Researcher: The target is a PadR family transcriptional regulator from Clostridia, possibly just one domain of it: MAKQTRKVNTIKNGTIELVLLLLLQTNKKYGYQLAQEMSELSNGKYELKEATMYPTLYRLNQNGYLDFEQVKVGVRRTRVYYSITESGRLRLKNLLQEYDTITSAIDTIISCVSQVDNKNGED

The starting design is a 74-residue minibinder: SMEEKIEEILQILKMAMLGSADHIEDLKEELKEALESGKASKEEIEKIIDMIEAQKQWLASLEKAYKKYSKMLQ

Co-folded model of the target and the binder:
């Protein structure tokens, strides 16, 4: 069977910080929980690989937007919880405003281009 | 610096290794529950087993990378 080429969603890459902070705004979560909730809330349309998720979580922590805590949950089992900080909540608020602004602008451009294309096609 | 970037990679790998090991244990609990319920299909059970094996192979690759980058600091 031919190997299927994996598609890369370039637009998604710009939203990863936003989505992780959104998931953490309600309560602390561990890594698998973040991945699972991301997929469930998006009906499978937004999924993130561990190879992308953990570097992003690390950078969010280095920037002061989240904390992590290792918690023993068994004799030889450690769970890492991630929690949003006050600075992270401000970052999230700013990211949501930026997201609304740019998506509205893009929607306007799409509408204008589609109206021009329709008129040219009708002439 | 190179040393600072290697240390960053090691921290990211440590986070990923802890998360992967924890995920394996969650999957093992899921498998136990599916087997004890008597309601899970053979296909569902095999899927969980396949996920555990895939996650173990991923964890092993993270451990190998961690060892490799750790040696670069010596």
């Amino acid at each position: 069977m031919a190997k299927q080429t994996r598609k890369v969603n370039t637009i998604k890459n710009g939203t990863i910080e936003l989505v992780l902070l959104l998931l953490l705004q309600t309560n602390k979560k561990y890594g698998y929980q973040l991945a699972q909730e991301m997929s469930e809330l998006s009906n499978g349309k937004y999924e993130l690989k561990e190879a992308t998720m953990y570097p992003t979580l690390y950078r969010l922590n280095q920037n002061g937007y989240l904390d992590f805590e290792q918690v023993k949950v068994g004799v030889r089992r450690t769970r890492v919880y991630y929690s949003i900080t006050e600075s992270g909540r401000l970052r999230l608020k700013n990211l949501l405003q930026e997201y609304d602004t740019i998506t509205s602008a893009i929607d306007t451009i799409i509408s204008c281009v589609s109206q021009v294309d329709n008129k040219n096609g009708e002439d | 610096s190179m040393e600072e970037k290697i240390e960053e990679i090691l921290q990211i790998l440590k986070m990923a290794m802890l998360g992967s090991a924890d995920h394996i244990e969650d999957l093992k609990e899921e498998l136990k529950e599916a087997l004890e319920s008597g309601k899970a299909s053979k296909e569902e059970i095999e899927k969980i087993i396949d996920m555990i094996e895939a996650q173990k192979q991923w964890l092993a690759s993270l451990e190998k990378a961690y060892k490799k980058y750790s040696k670069m600091l010596q």

What does the site look like?

Modeller: The target's helices present Tyr32, Glu50, Ala51, Tyr54, Pro55 and Tyr58. Its strands add Phe68, Val80, Tyr82 and the positively charged Arg77 and Arg79. The binder's first helix makes most of the contacts, and its second reaches target Glu50 and Ala51. Structures and effects on binding are all computed, not measured.

Researcher: What do I12L and A16I do in the first helix?

Modeller: Binder Ile12 rests against target Tyr54, Pro55 and Tyr58, and Ala16 against Tyr54. Predicted binding is weaker. The binder shifts, with Leu12 keeping only Tyr58 and Ile16 touching both tyrosines, so the reshaped pair probably fits this patch less well.

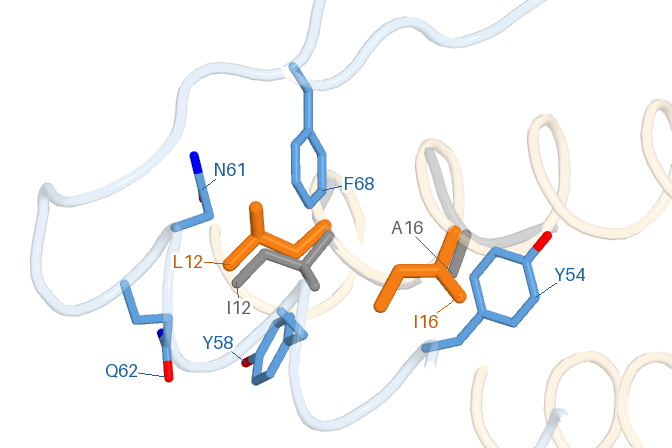
I12L and A16I near target Tyr54 and Tyr58, with the old binder overlaid on the new pose, old side chains gray, new ones orange and target residues blue. These views use one predicted model apiece and draw its polar contacts as dashes; the text counts only contacts that most of the models share.

Researcher: And E8P with L27F?

Modeller: Binder Glu8 touches target Tyr58, while Leu27 has no consistent partner. This candidate is predicted to bind more weakly. Pro8 still meets Tyr58 and Phe27 reaches target Tyr32, but proline may disturb the helix.

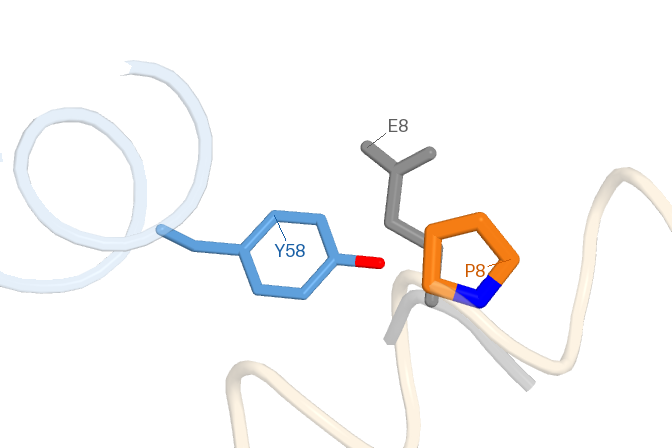
E8P beside target Tyr58.

Researcher: What about M15T and G19D?

Modeller: Binder Met15 lies against target Leu57, Tyr58 and Tyr82, and Gly19 grazes Tyr54. Predicted binding becomes much weaker. The binder sits differently, with Thr15 on target Val80 and Asp19 pairing with Arg79. Shrinking a hydrophobic side chain or crowding the space by the glycine could be responsible.

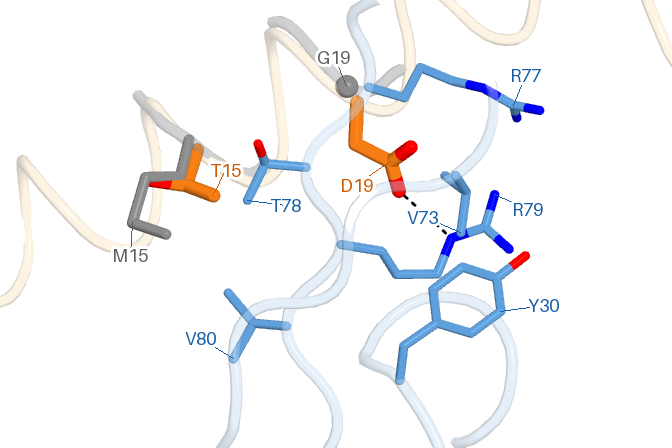
M15T and G19D near target Arg79 and Val80, with the old binder overlaid on the new pose.

Researcher: How do D22N and E29D fare?

Modeller: Binder Asp22 forms salt bridges with target Arg77 and Arg79, plus a backbone hydrogen bond to Arg77. Binder Glu29 also pairs with Arg77. The edits leave predicted binding far weaker, with no reliable placement. The arginines may need the charge at 22, the reach at 29, or both.

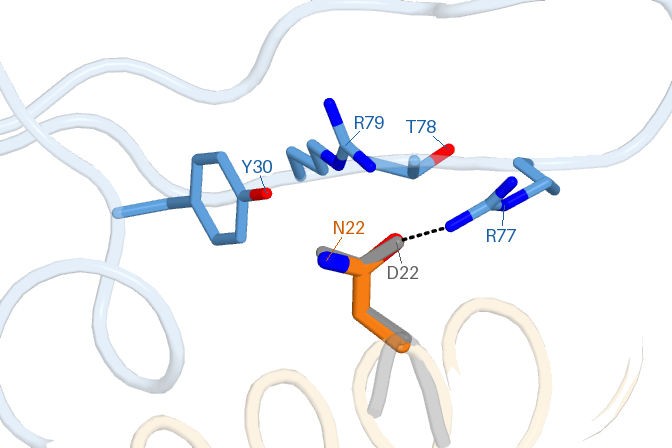
D22N beside target Arg77 and Arg79.

Researcher: What happens with Q11V and M15L?

Modeller: Binder Gln11 touches target Tyr58, and Met15 touches Leu57, Tyr58 and Tyr82. Predicted binding is stronger, so both edits enter the baseline, the best design so far. Val11 keeps Tyr58, Leu15 moves to target Phe68, and binder Leu18 gains Thr78. Better hydrophobic packing against the strands is a plausible reason.

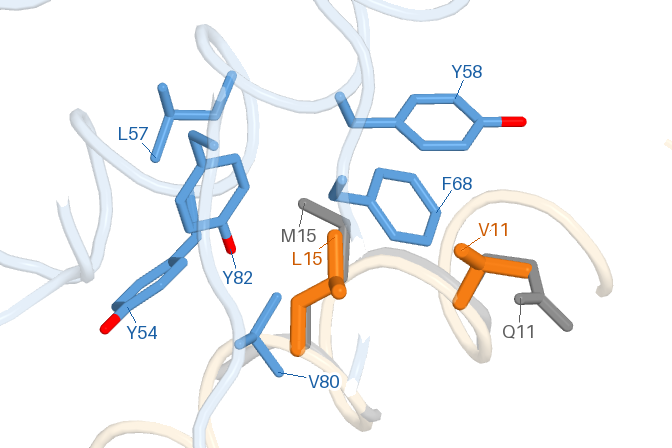
M15L and Q11V among target Tyr58, Phe68 and Tyr82.

Researcher: And A16V with W58K?

Modeller: Binder Ala16 meets target Tyr54, and Trp58, on the second helix, hydrogen-bonds to target Glu50. Modelled binding is weaker than the baseline's. Val16 keeps Tyr54 and Lys58 forms a salt bridge with Glu50, but binder Gln55 loses its hydrogen bond there. That loss, or valine's low helix preference, may outweigh the new pairing.

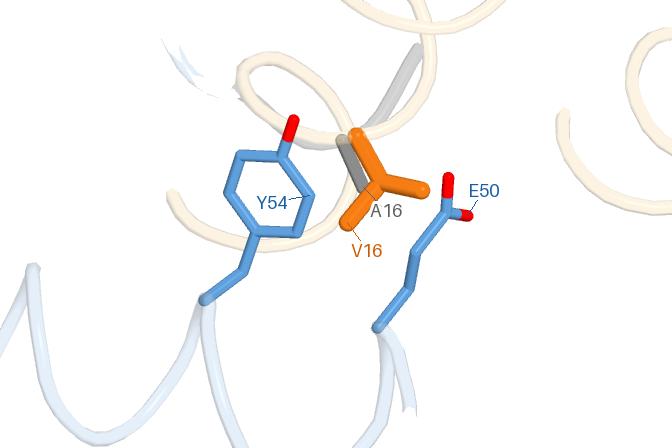
A16V with target Glu50 and Tyr54.

Researcher: What comes of L15M and L18I?

Modeller: Binder Leu15 sits on target Phe68, and Leu18 on Gln70, Thr78 and Val80. The prediction is weaker binding. Met15 trades Phe68 for Tyr58 and Tyr82, and Ile18 loses Gln70, suggesting that the leucine pair fits the strands better.

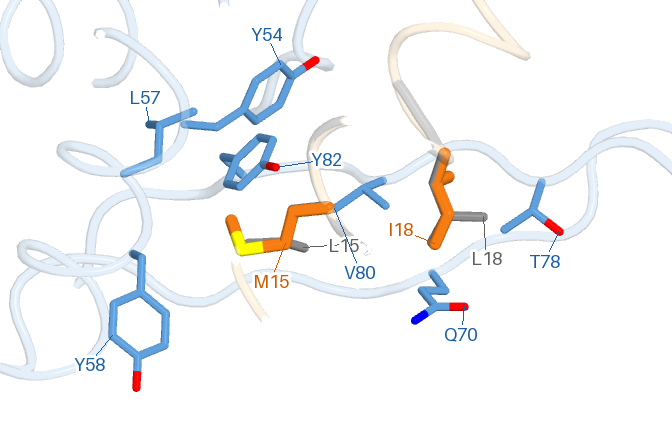
L15M and L18I among target Tyr58, Gln70, Val80 and Tyr82.

Researcher: What about E8P with I12K?

Modeller: Both original residues touch target Tyr58, and binder Ile12 also covers Tyr54 and Pro55. Binding is predicted to be much weaker. In the shifted pose, Pro8 has no lasting contact and Lys12 only brushes the target. A charge in a hydrophobic patch and a proline in a helix could both contribute.

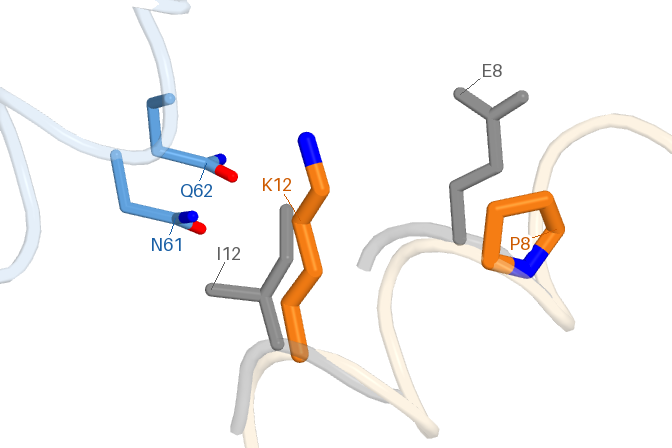
I12K and E8P with target Asn61 and Gln62, the old binder overlaid on the new pose.

Researcher: How about D22Q and Q55M?

Modeller: Binder Asp22 bridges the two target arginines, and Gln55 hydrogen-bonds to target Glu50. Predicted binding is far weaker, and no dependable pose emerges. Glutamine lacks the charge and methionine cannot donate that hydrogen bond, so two polar attachments are probably compromised.

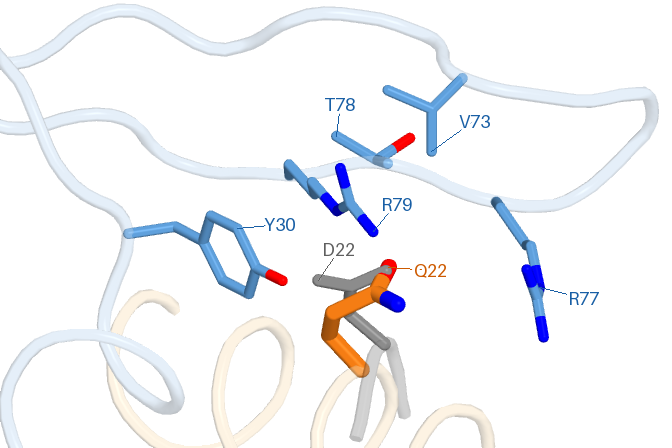
D22Q near target Arg77 and Arg79.

Researcher: And E8M with D22I?

Modeller: Binder Glu8 leans on target Tyr58, while Asp22 holds the arginine pair. Much weaker binding is predicted. The binder's position is too uncertain to read contacts, but isoleucine cannot form salt bridges, which may explain it.

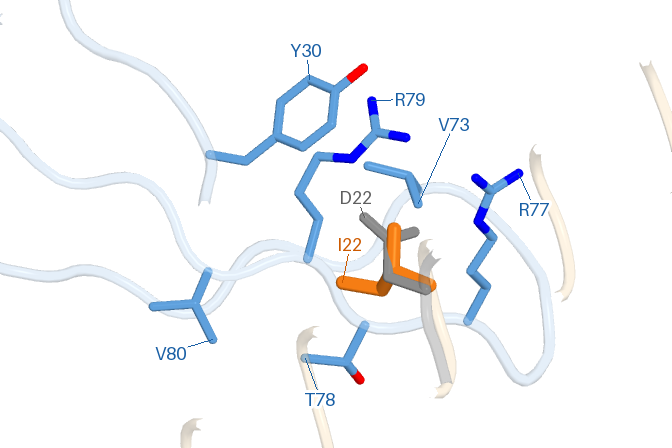
D22I near target Arg77 and Arg79, with the candidate overlaid on the baseline pose.

Researcher: What if D22I comes with I12M?

Modeller: Binder Ile12 covers target Tyr54, Pro55 and Tyr58, and Asp22 engages the arginines. Predicted binding is again far weaker, without a trustworthy pose. Every candidate replacing Asp22 fares this way, which points to its charge, although none changes it alone.

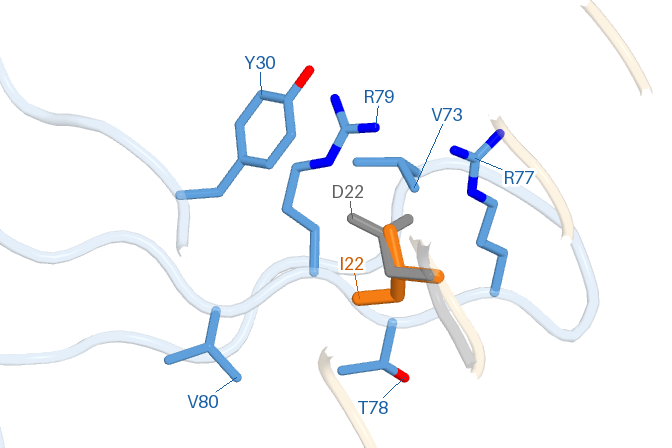
D22I among target Tyr30, Arg77 and Arg79, with the candidate overlaid on the baseline pose.

Researcher: What do M2Y and V11Q do?

Modeller: Binder Met2 has no regular partner, and Val11 touches target Tyr58. Predicted binding is about the same, so the baseline stays. Tyr2 finds no partner either, and Gln11 keeps Tyr58. Since restoring glutamine seems to cost little, M15L probably supplied most of the earlier gain.

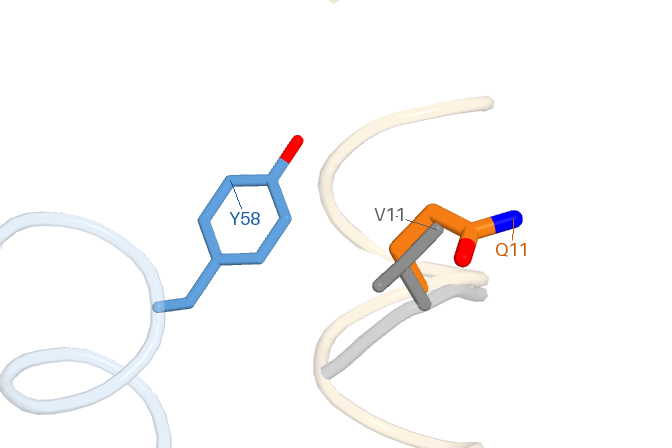
V11Q beside target Tyr58.

Researcher: And S20A with D26I?

Modeller: Binder Ser20 makes no sustained contact, while Asp26 forms salt bridges with target Arg77 and Arg79. Predicted binding comes out stronger, and both edits join the baseline. Ile26 lies against target Tyr32, and Ala20 still lacks a partner. Binder Asp22 keeps its salt bridges but loses its backbone hydrogen bond. The gain may come from covering the aromatic ring, from alanine's helix preference, or both.

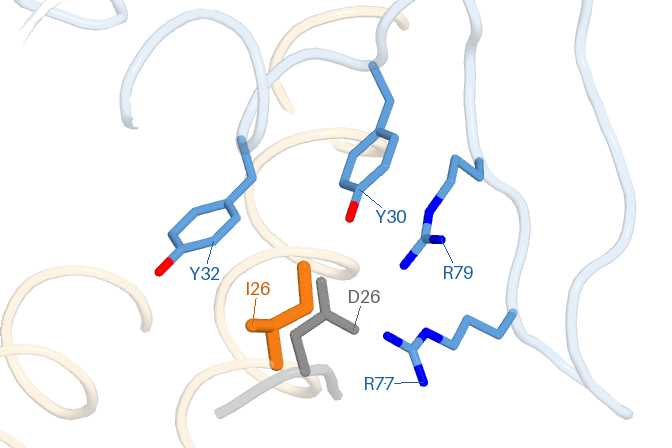
D26I among target Tyr32, Arg77 and Arg79.

Researcher: How do E30M and W58F compare?

Modeller: Binder Glu30 skims target Tyr32, and Trp58 touches Ala51 and hydrogen-bonds to Glu50. There is little change in predicted binding, and neither edit is kept. Met30 also skims Tyr32, while Phe58 rests on Glu50 without the hydrogen bond, suggesting that bond is dispensable.

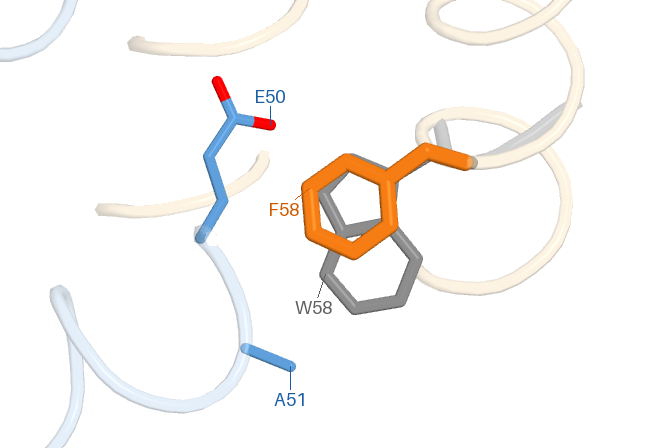
W58F beside target Glu50 and Ala51.

Researcher: What about L15D and E30F?

Modeller: Binder Leu15 nestles against target Phe68 and Val80, and Glu30 just reaches Tyr32. This pair gives much weaker predicted binding and no settled pose. The cost of burying a carboxylate at 15 is a likely cause, though Phe30 could contribute.

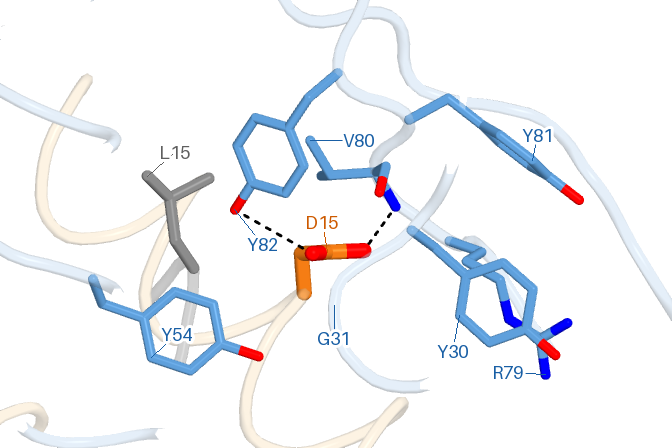
L15D among target Tyr54, Val80 and Tyr82.

Researcher: And A16K with L18F?

Modeller: Binder Ala16 touches target Tyr54, and Leu18 touches Gln70, Thr78 and Val80. Predicted binding is essentially unchanged, so the baseline stands. Lys16 stretches across target Ala51, Tyr54 and Pro55, and Phe18 keeps Thr78 and Val80, but binder Ile12 loses Tyr54. Gains and losses may cancel.

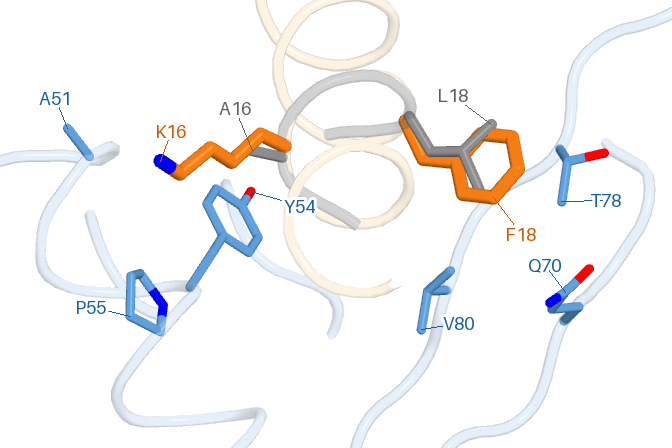
L18F and A16K among target Tyr54, Pro55, Thr78 and Val80.

Researcher: What happens with I12V and G19L?

Modeller: Binder Ile12 spans target Tyr54, Pro55 and Tyr58, and Gly19 lightly contacts Tyr54. Computed binding is far weaker, with no convincing placement. Valine may underfill the patch, or leucine may not fit where glycine allows a close approach.

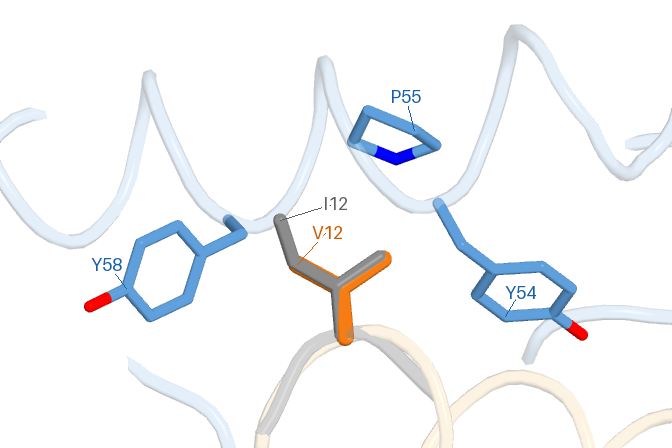
I12V near target Tyr54, Pro55 and Tyr58, with the candidate overlaid on the baseline pose.

Researcher: Which design is best overall?

Modeller: The one carrying Q11V, M15L, S20A and D26I, with a confidently modelled interface and stronger predicted binding than the start: SMEEKIEEILVILKLAMLGAADHIEILKEELKEALESGKASKEEIEKIIDMIEAQKQWLASLEKAYKKYSKMLQ

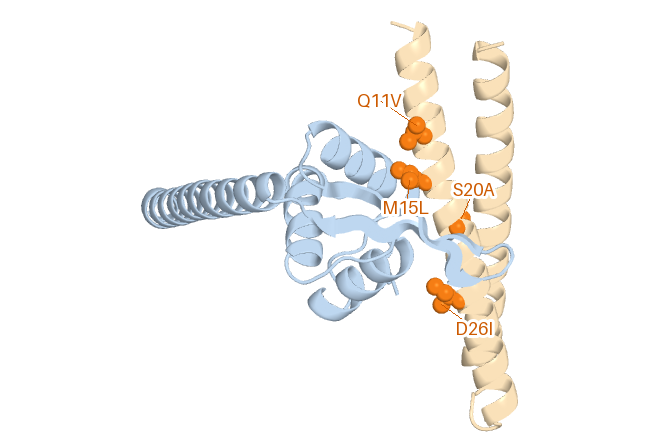
The final complex, with the target pale blue, the binder pale orange and side chains that differ from the start as orange spheres.

Researcher: So what does this target want from a binder?

Modeller: The predictions favor a hydrophobic face on the first helix: Ile12 on target Tyr54, Pro55 and Tyr58, Leu15 on Phe68 and Val80, and leucine or perhaps phenylalanine at 18 on Thr78 and Val80. They also favor binder Asp22 against target Arg77 and Arg79, supported by Glu29. Not every salt bridge is needed, since the best design has binder Ile26 on target Tyr32. On the second helix, Gln55 and an aromatic residue at 58 suit target Glu50.

The predictions argue against replacing binder Asp22 or Gly19, putting charge at 12 or 15, or placing proline at 8. Position 16 accepts alanine or flexible lysine, while candidates with beta-branched residues there fare worse. Because the edits come in pairs, each single-position preference remains an inference.